Designing a minibinder against a Nocardia nuclear transport factor 2 family protein

The target is a nuclear transport factor 2 family protein from an unclassified Nocardia, possibly just one domain of it. Its sequence is: MTATAQQRADIIDAATRLFWFIDIRDWDAFPGVFAEVVTLDYSSIWGGEPATVTPAQIRADWEKLIGSFDATQHLLGNHLVTVDGDHAELTAVFQAVHILANRFGSPRWTLGGTYRIGLHLVGGQWKVDSMVMTAQWADGNKDILTLASGGQRPAAA

The site draws on helices, strands and loops, mixing aromatic and aliphatic side chains with several charged ones. We start from a minibinder of 63 residues: SKKSEAKREFFKAMPQKMEARLKKAREKAKKGDEAAKEEADNLSAQMMMFQLIAIAYLLQDDQ

Folding the sequences together gives this model.
């Protein structure tokens, strides 16, 4: 089943809202992009298992992670969409930039890879029900990750 | 070197251990254990950051 032009636009919009809300830190709107039960798989590097979670759990995790940085920016592209009835899959490449000012080096660390996002219709709206992230490369000052994980931000230089 | 290989093994194994611990805490939280719910929430957030750290170590050249 091929996607109509409108289905493609709506599905890309759902994925766009997901990362838009993350980067502008709209944690009230963010959970609404998801179905009630979601499968997440971020384990490509170490070969773990997918996790089944709720939108509230996803929000709590992303809010804490994203809040550890001064800024983040997720750029997605090269979207391919397929639709089969009330189910859809979107694949995209991404780059996620993380910024944390510090006294020791560059404030930037970037992760690049791909997402495979599953969706289904709920009340006429496409809701995200799965995300698989495949990490392909990373670049920048990885020390900012250690600094962010300590729960304290260094003083602005 | 043996130190570099040990660090690589650590960053591959630790997320799996954290996943197992999180699963146990969530099971207890579903039974109404509020301390386990707090542990699960904290561990889940810590695991997400540690996953980024592991990706950086395993995909980037050391400087």
């Amino acid at each position: 089943m091929t996607a109509t032009a409108q289905q493609r636009a709506d599905i890309i919009d759902a994925a766009t809202r997901l990362f838009w809300f993350i980067d502008i830190r709209d944690w009230d709107a963010f959970p609404g992009v998801f179905a009630e039960v979601v499968t997440l798989d971020y384990s490509s590097i170490w070969g773990g298992e997918p996790a089944t979670v709720t939108p509230a759990q996803i929000r709590a995790d992303w809010e804490k992670l994203i809040g550890s940085f001064d800024a983040t920016q997720h750029l997605l592209g090269n979207h391919l969409v397929t639709v089969d009835g009330d189910h859809a899959e979107l694949t995209a490449v991404f780059q996620a930039v993380h910024i944390l000012a510090n006294r020791f080096g560059s404030p930037r660390w970037t992760l690049g890879g791909t997402y495979r996002i599953g969706l289904h219709l709920v009340g006429g709206q496409w809701k995200v029900d799965s995300m698989v992230m495949t990490a392909q490369w990373a670049d920048g000052n990885k020390d900012i990750l250690t600094l962010a994980s300590g729960g304290q931000r260094p003083a602005a230089a | 070197s043996k130190k570099s290989e040990a660090k690589r093994e650590f960053f591959k194994a630790m997320p799996q251990k954290m996943e197992a611990r999180l699963k146990k805490a969530r099971e207890k939280a579903k039974k109404g254990d509020e301390a386990a719910k707090e542990e699960a929430d904290n561990l889940s957030a810590q695991m997400m950051m540690f996953q980024l750290i592991a990706i950086a170590y395993l995909l980037q050249d050391d400087q």

The binder's first helix meets W46 in a target loop. Its second helix runs from the target's K64 and L65, past W109 and L145, to the region of A135 through K142. All structures and binding effects here are computed predictions, and none is a laboratory measurement.

We begin with L59->I, which is predicted to leave binding about the same. Isoleucine keeps leucine's contacts with the target's I45, A135, Q136 and W137, so this patch seems to accept either branched hydrocarbon. The starting design remains the current lead.

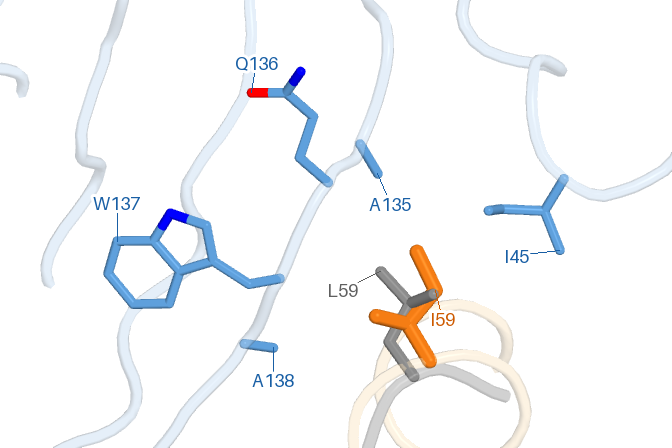
L59->I beside target I45 and A135 through A138, with the old side chain gray, the new one orange and target residues blue. Only one of the repeated predictions is pictured each time, with dashes for its possible hydrogen bonds; the text goes by what most predictions agree on, which may be fewer bonds.

The next step, D62->E, also makes little difference to predicted binding. The aspartate in the binder's tail forms a salt bridge with target K142, whereas glutamate finds no lasting partner. That bridge appears dispensable, and the mutation is not kept.

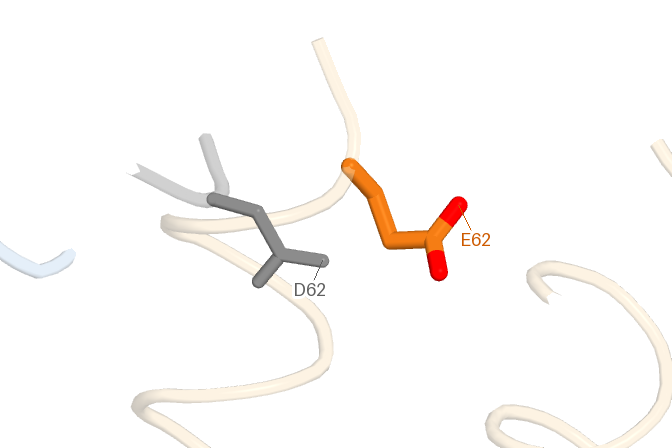
D62->E, with the old binder overlaid on the new pose and no target residue near enough to draw.

With M48->A, in the second helix, predicted binding again holds level. Methionine lies against the target's D61, W62 and L65, while alanine only grazes D61 and L65. The long side chain apparently adds little, though it stays in the current lead.

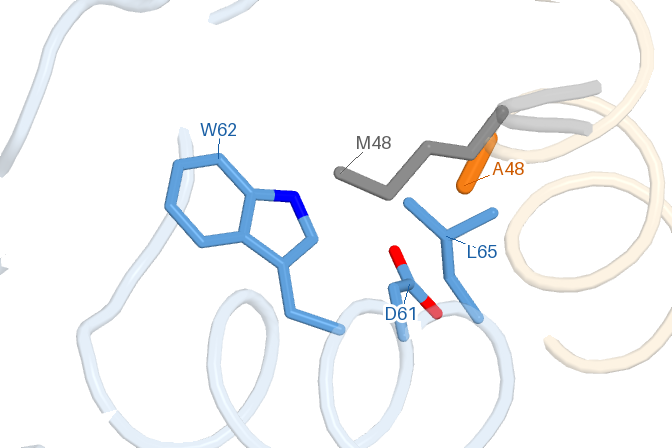
M48->A near target D61, W62 and L65.

Combining K12->E, L52->V and Q60->R is predicted to weaken binding greatly. Binder E12 settles against target W46, and V52 keeps leucine's partners. Arginine, however, gives up glutamine's hydrogen bonds to target W109 and the G140 backbone, and brings a positive charge near target K142. Repulsion is a plausible cause, but this step cannot separate the mutations.

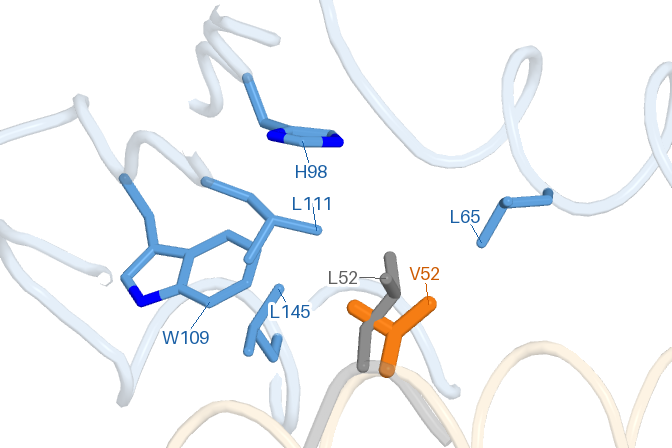
L52->V among target L65, H98, W109, L111 and L145.

M49->Y, A56->T and L58->E together are predicted to diminish binding sharply. Tyrosine trades contact with target F69 for a hydrogen bond to S68. Threonine puts a branched group where alanine sat against target W109 and K142, and glutamate loses leucine's contact with target I45. Crowding, lost hydrophobic packing or both may outweigh the new bond.

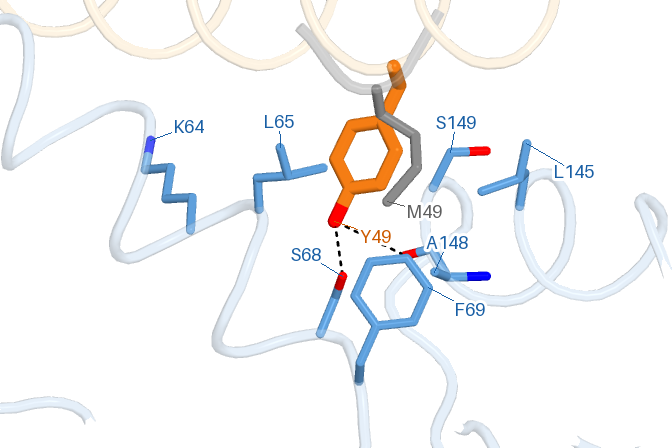
M49->Y with target L65, S68, F69, A148 and S149.

Next come M49->W, A56->Q and Q60->Y, which are predicted to weaken binding by a wide margin. Tryptophan keeps methionine's partners and adds target S68, and binder Q56 hydrogen-bonds to target W109. Tyrosine bonds to the target's A138 backbone in place of W109 and G140. Binder A45 and I55 lose contacts, suggesting that the larger residues disturb how the helix sits.

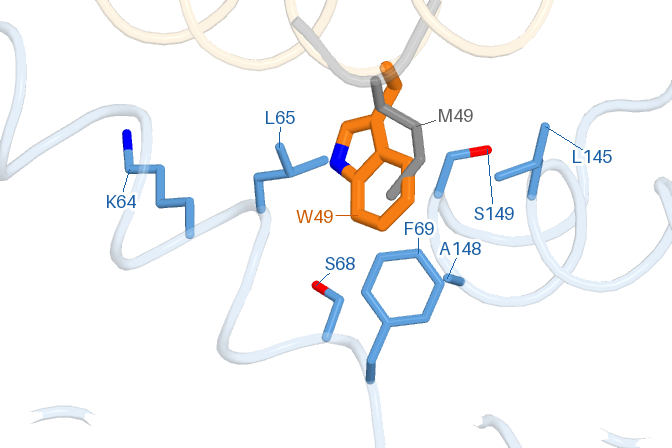
M49->W with target L65, S68, F69, A148 and S149.

The set K12->R, L59->E and D61->V is predicted to diminish binding severely. Binder positions 12 and 61 hardly engage the target before or after. Glutamate at 59 loses leucine's close fit against target I45 and A135 through W137, and binder Q60 loses its bond to target W109. A charge on that largely nonpolar patch is the likeliest problem, although it is not tested alone.

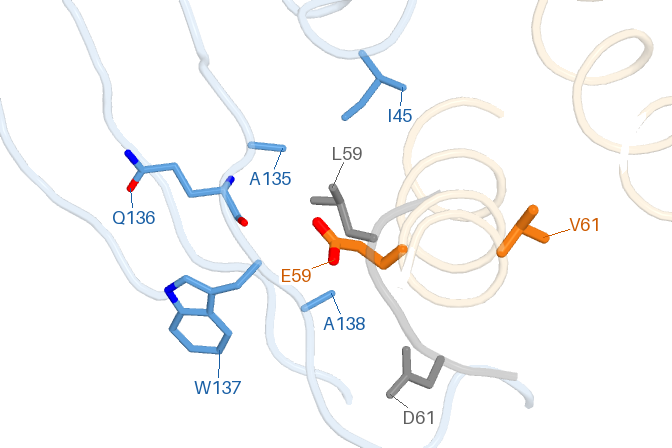
L59->E and D61->V near target I45 and A135 through A138.

On its own, Q60->N leaves predicted binding essentially unchanged. The shorter amide still hydrogen-bonds to target W109 and the G140 backbone, which may explain the tolerance. The current lead keeps its glutamine.

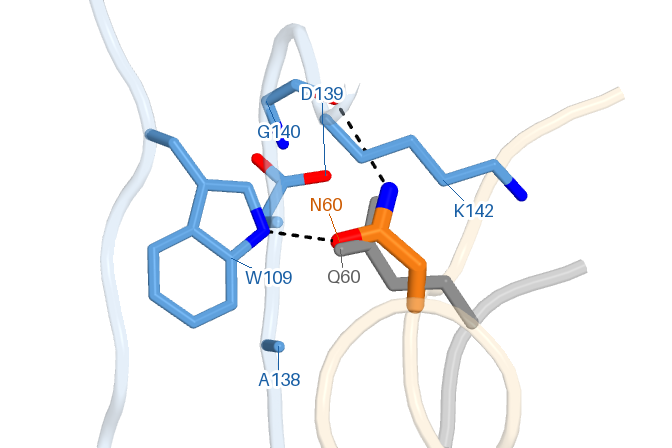
Q60->N with target W109, A138, D139, G140 and K142.

A56->I, another single mutation, is predicted to weaken binding greatly. Isoleucine retains alanine's contacts with target W109 and K142 and also reaches L145, while binder I53 loses its own contact with L145. Here the loss belongs to one position. The likely reading is that the helix lies so close to the target that a bulky side chain acts as a wedge.

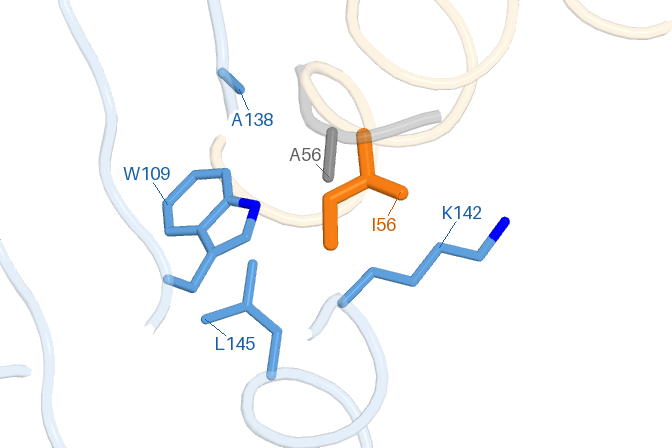
A56->I against target W109, A138, K142 and L145.

Applying I53->Q, A56->M and Q60->I is predicted to diminish binding drastically. No reliable arrangement of the complex emerges, so we have no new contacts to interpret. The original residues meet target L145, W109 and their neighbours, and extra bulk at binder position 56 is one possible cause.

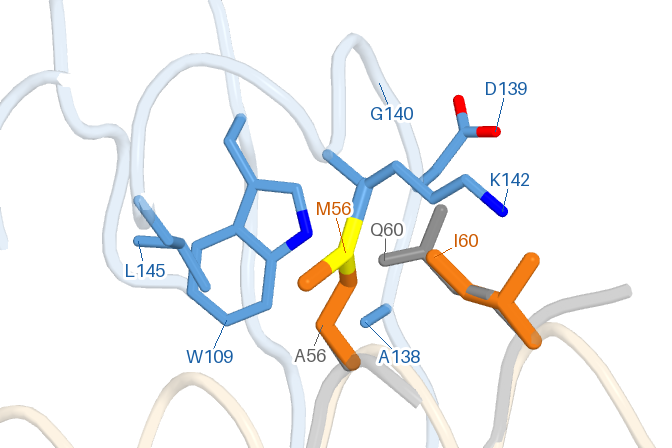
Q60->I and A56->M with target W109, A138 through G140, K142 and L145.

In the first helix, P15->Y is predicted to strengthen binding. Like proline, tyrosine rests against target W46, but it offers a broad aromatic face and removes a residue that tends to distort helices. Binder R8 now meets W46 too, and binder K12 hydrogen-bonds to the target's G47 backbone, while binder Q16 and E19 lose their bonds to W46. The helix seems to find a better seat on this loop. This design becomes the current lead.

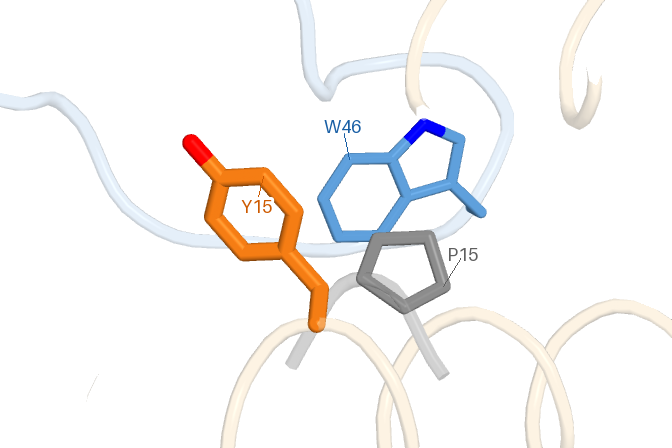
P15->Y beside target W46.

From there, A45->I, Q60->I and D61->L are predicted to weaken binding substantially. Binder position 45 still touches target K64. Isoleucine at 60 cannot make glutamine's side-chain hydrogen bonds, and leucine removes the salt bridge that binder D61 makes with target K142 in the current lead. Stripping both polar groups from the helix end probably accounts for much of the loss.

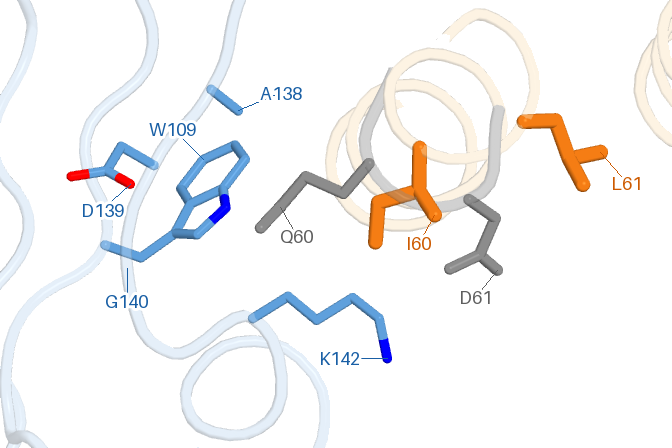
Q60->I and D61->L near target W109, A138 through G140, and K142.

The step N42->T, Q51->N and A56->E is predicted to diminish binding steeply. Threonine loses asparagine's hydrogen bond to target K64. Binder N51 gains bonds to target W46 and the Y42 backbone, and glutamate bonds to target W109, but binder Q60 loses its own bond to W109. New hydrogen bonds do not rescue the design, perhaps because position 56 is crowded again.

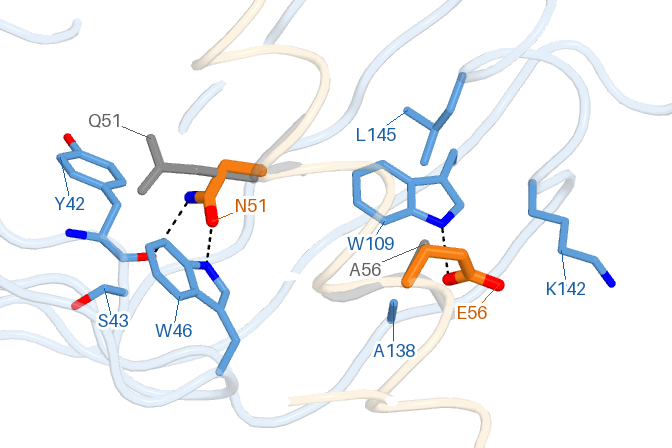
A56->E and Q51->N with target Y42, W46, W109, K142 and L145.

Together, A25->L, M48->A and Y57->R are predicted to boost binding. The contacts do not explain why. Binder position 25 stays off the target, 57 only brushes target K142 before and after, and alanine at 48 gives up packing against target D61 and W62. Since M48->A alone was neutral in the starting design, the gain may involve the other mutations, perhaps through the binder's own fold. All three pass into the current lead, joining Y15.

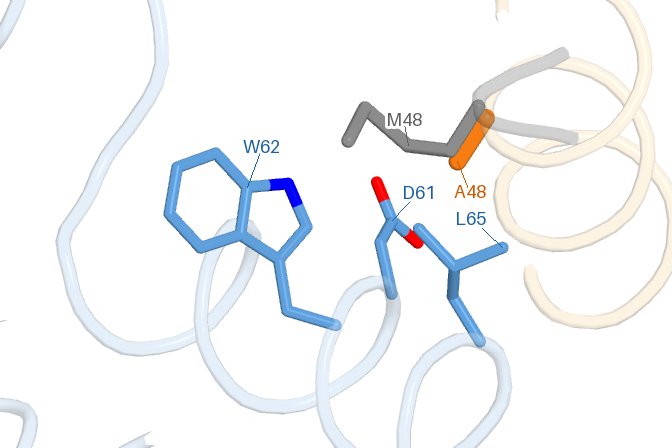
M48->A beside target D61, W62 and L65.

L52->M has no appreciable effect on predicted binding. Leucine contacts target L65 and W109, and the more flexible methionine extends to F69, H98 and L145 as well. Touching more of the target brings no evident benefit here, and leucine stays.

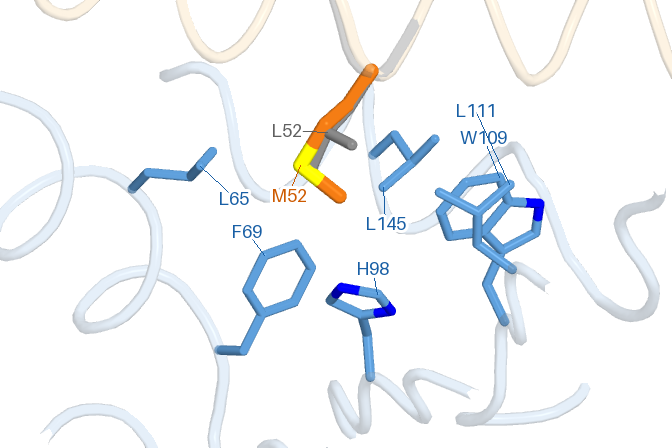
L52->M among target L65, F69, H98, W109, L111 and L145.

With D41->L, L59->I and Q60->N, predicted binding stays about where it was. Binder position 41 is peripheral, and isoleucine again covers the patch around target I45 and W137. This time asparagine lacks the hydrogen bonds to target W109 and G140, so they may be expendable, or offset by new packing of binder I55 against target I45 and L111. The current lead is unchanged.

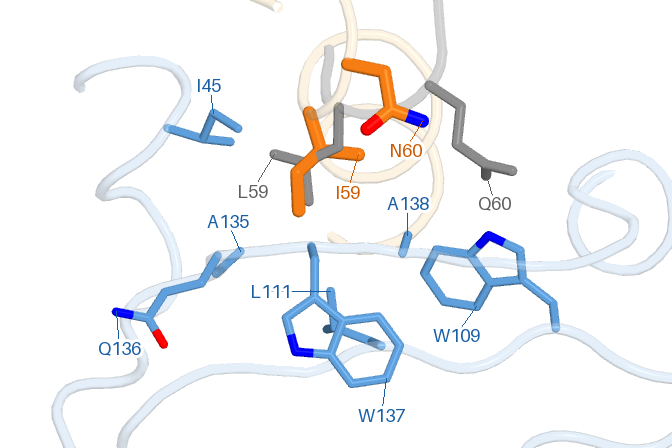
L59->I and Q60->N with target I45, W109, L111 and A135 through A138.

A45->I, Q51->R and I53->E are predicted to weaken binding. Isoleucine keeps alanine's contact with target K64, arginine adds target Y42, and glutamate hydrogen-bonds to target T146. Yet binder M49 loses target F69, and binder L59 loses target I45. Those losses, or a charge placed against the target's nonpolar L145, may outweigh the additions.

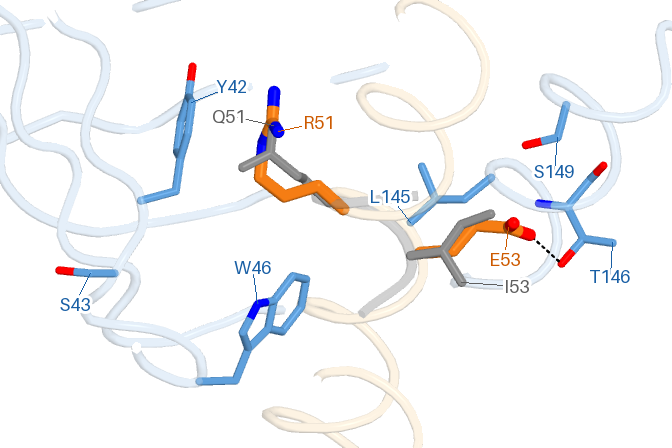
Q51->R and I53->E with target Y42, W46, L145 and T146.

The combination R26->S, Q51->I and Q60->W is predicted to diminish binding. Binder position 26 has little contact to lose, and isoleucine keeps target W46 while adding Y42. Tryptophan forfeits glutamine's hydrogen bonds and merely skims target K142, whose salt bridge with binder D61 disappears. The large ring probably fits this polar corner poorly.

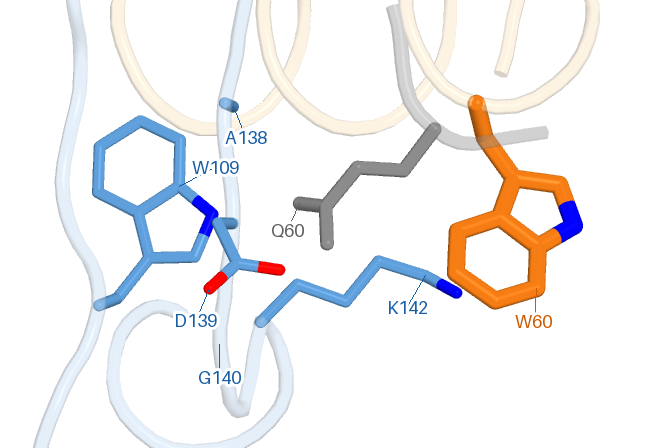
Q60->W near target W109, A138 through G140, and K142.

R26->A, A56->K and Q63->M are predicted to weaken binding greatly. Binder positions 26 and 63 make little or no contact either way. Lysine keeps alanine's partners, target W109 and K142, and reaches L145. Its bulk is the likely culprit, as with isoleucine, possibly compounded by a positive charge beside K142.

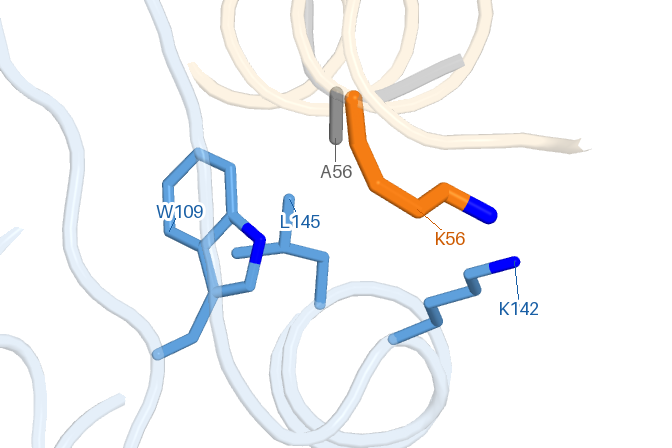
A56->K against target W109, K142 and L145.

The best design overall carries P15->Y, A25->L, M48->A and Y57->R, which together are predicted to strengthen binding greatly over the start, with a confidently modelled interface. Its sequence is: SKKSEAKREFFKAMYQKMEARLKKLREKAKKGDEAAKEEADNLSAQMAMFQLIAIARLLQDDQ

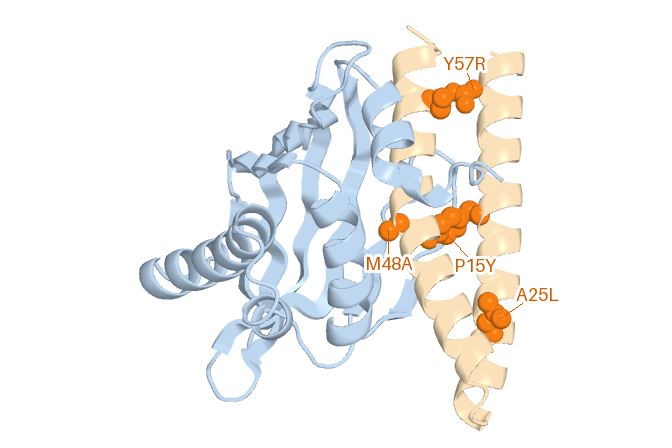
The whole final complex, with the target pale blue, the binder pale orange and the side chains changed from the start as orange spheres.

So what does this target want? The predictions favor a hydrophobic face on the binder's second helix, with M49 against target L65 and F69, leucine or methionine at 52 against target W109, and I53 against target L145. Binder I55, L58 and leucine or isoleucine at 59 cover the target's I45 and the strand around A135. On the first helix, they favor tyrosine over proline at 15, with binder R8 and K12 joining it at the target's W46 loop. Binder position 48 needs no more than alanine.

Near target W109 and K142, the predictions favor alanine at binder position 56, an amide at 60 and, more tentatively, aspartate at 61. The clearest thing to avoid is bulk at 56, since every design that enlarges it is predicted to bind far more weakly. Acidic residues at 53, 58 or 59, and aromatic, aliphatic or positive residues at 60, also look unfavorable, though that evidence comes only from mutations made in combination.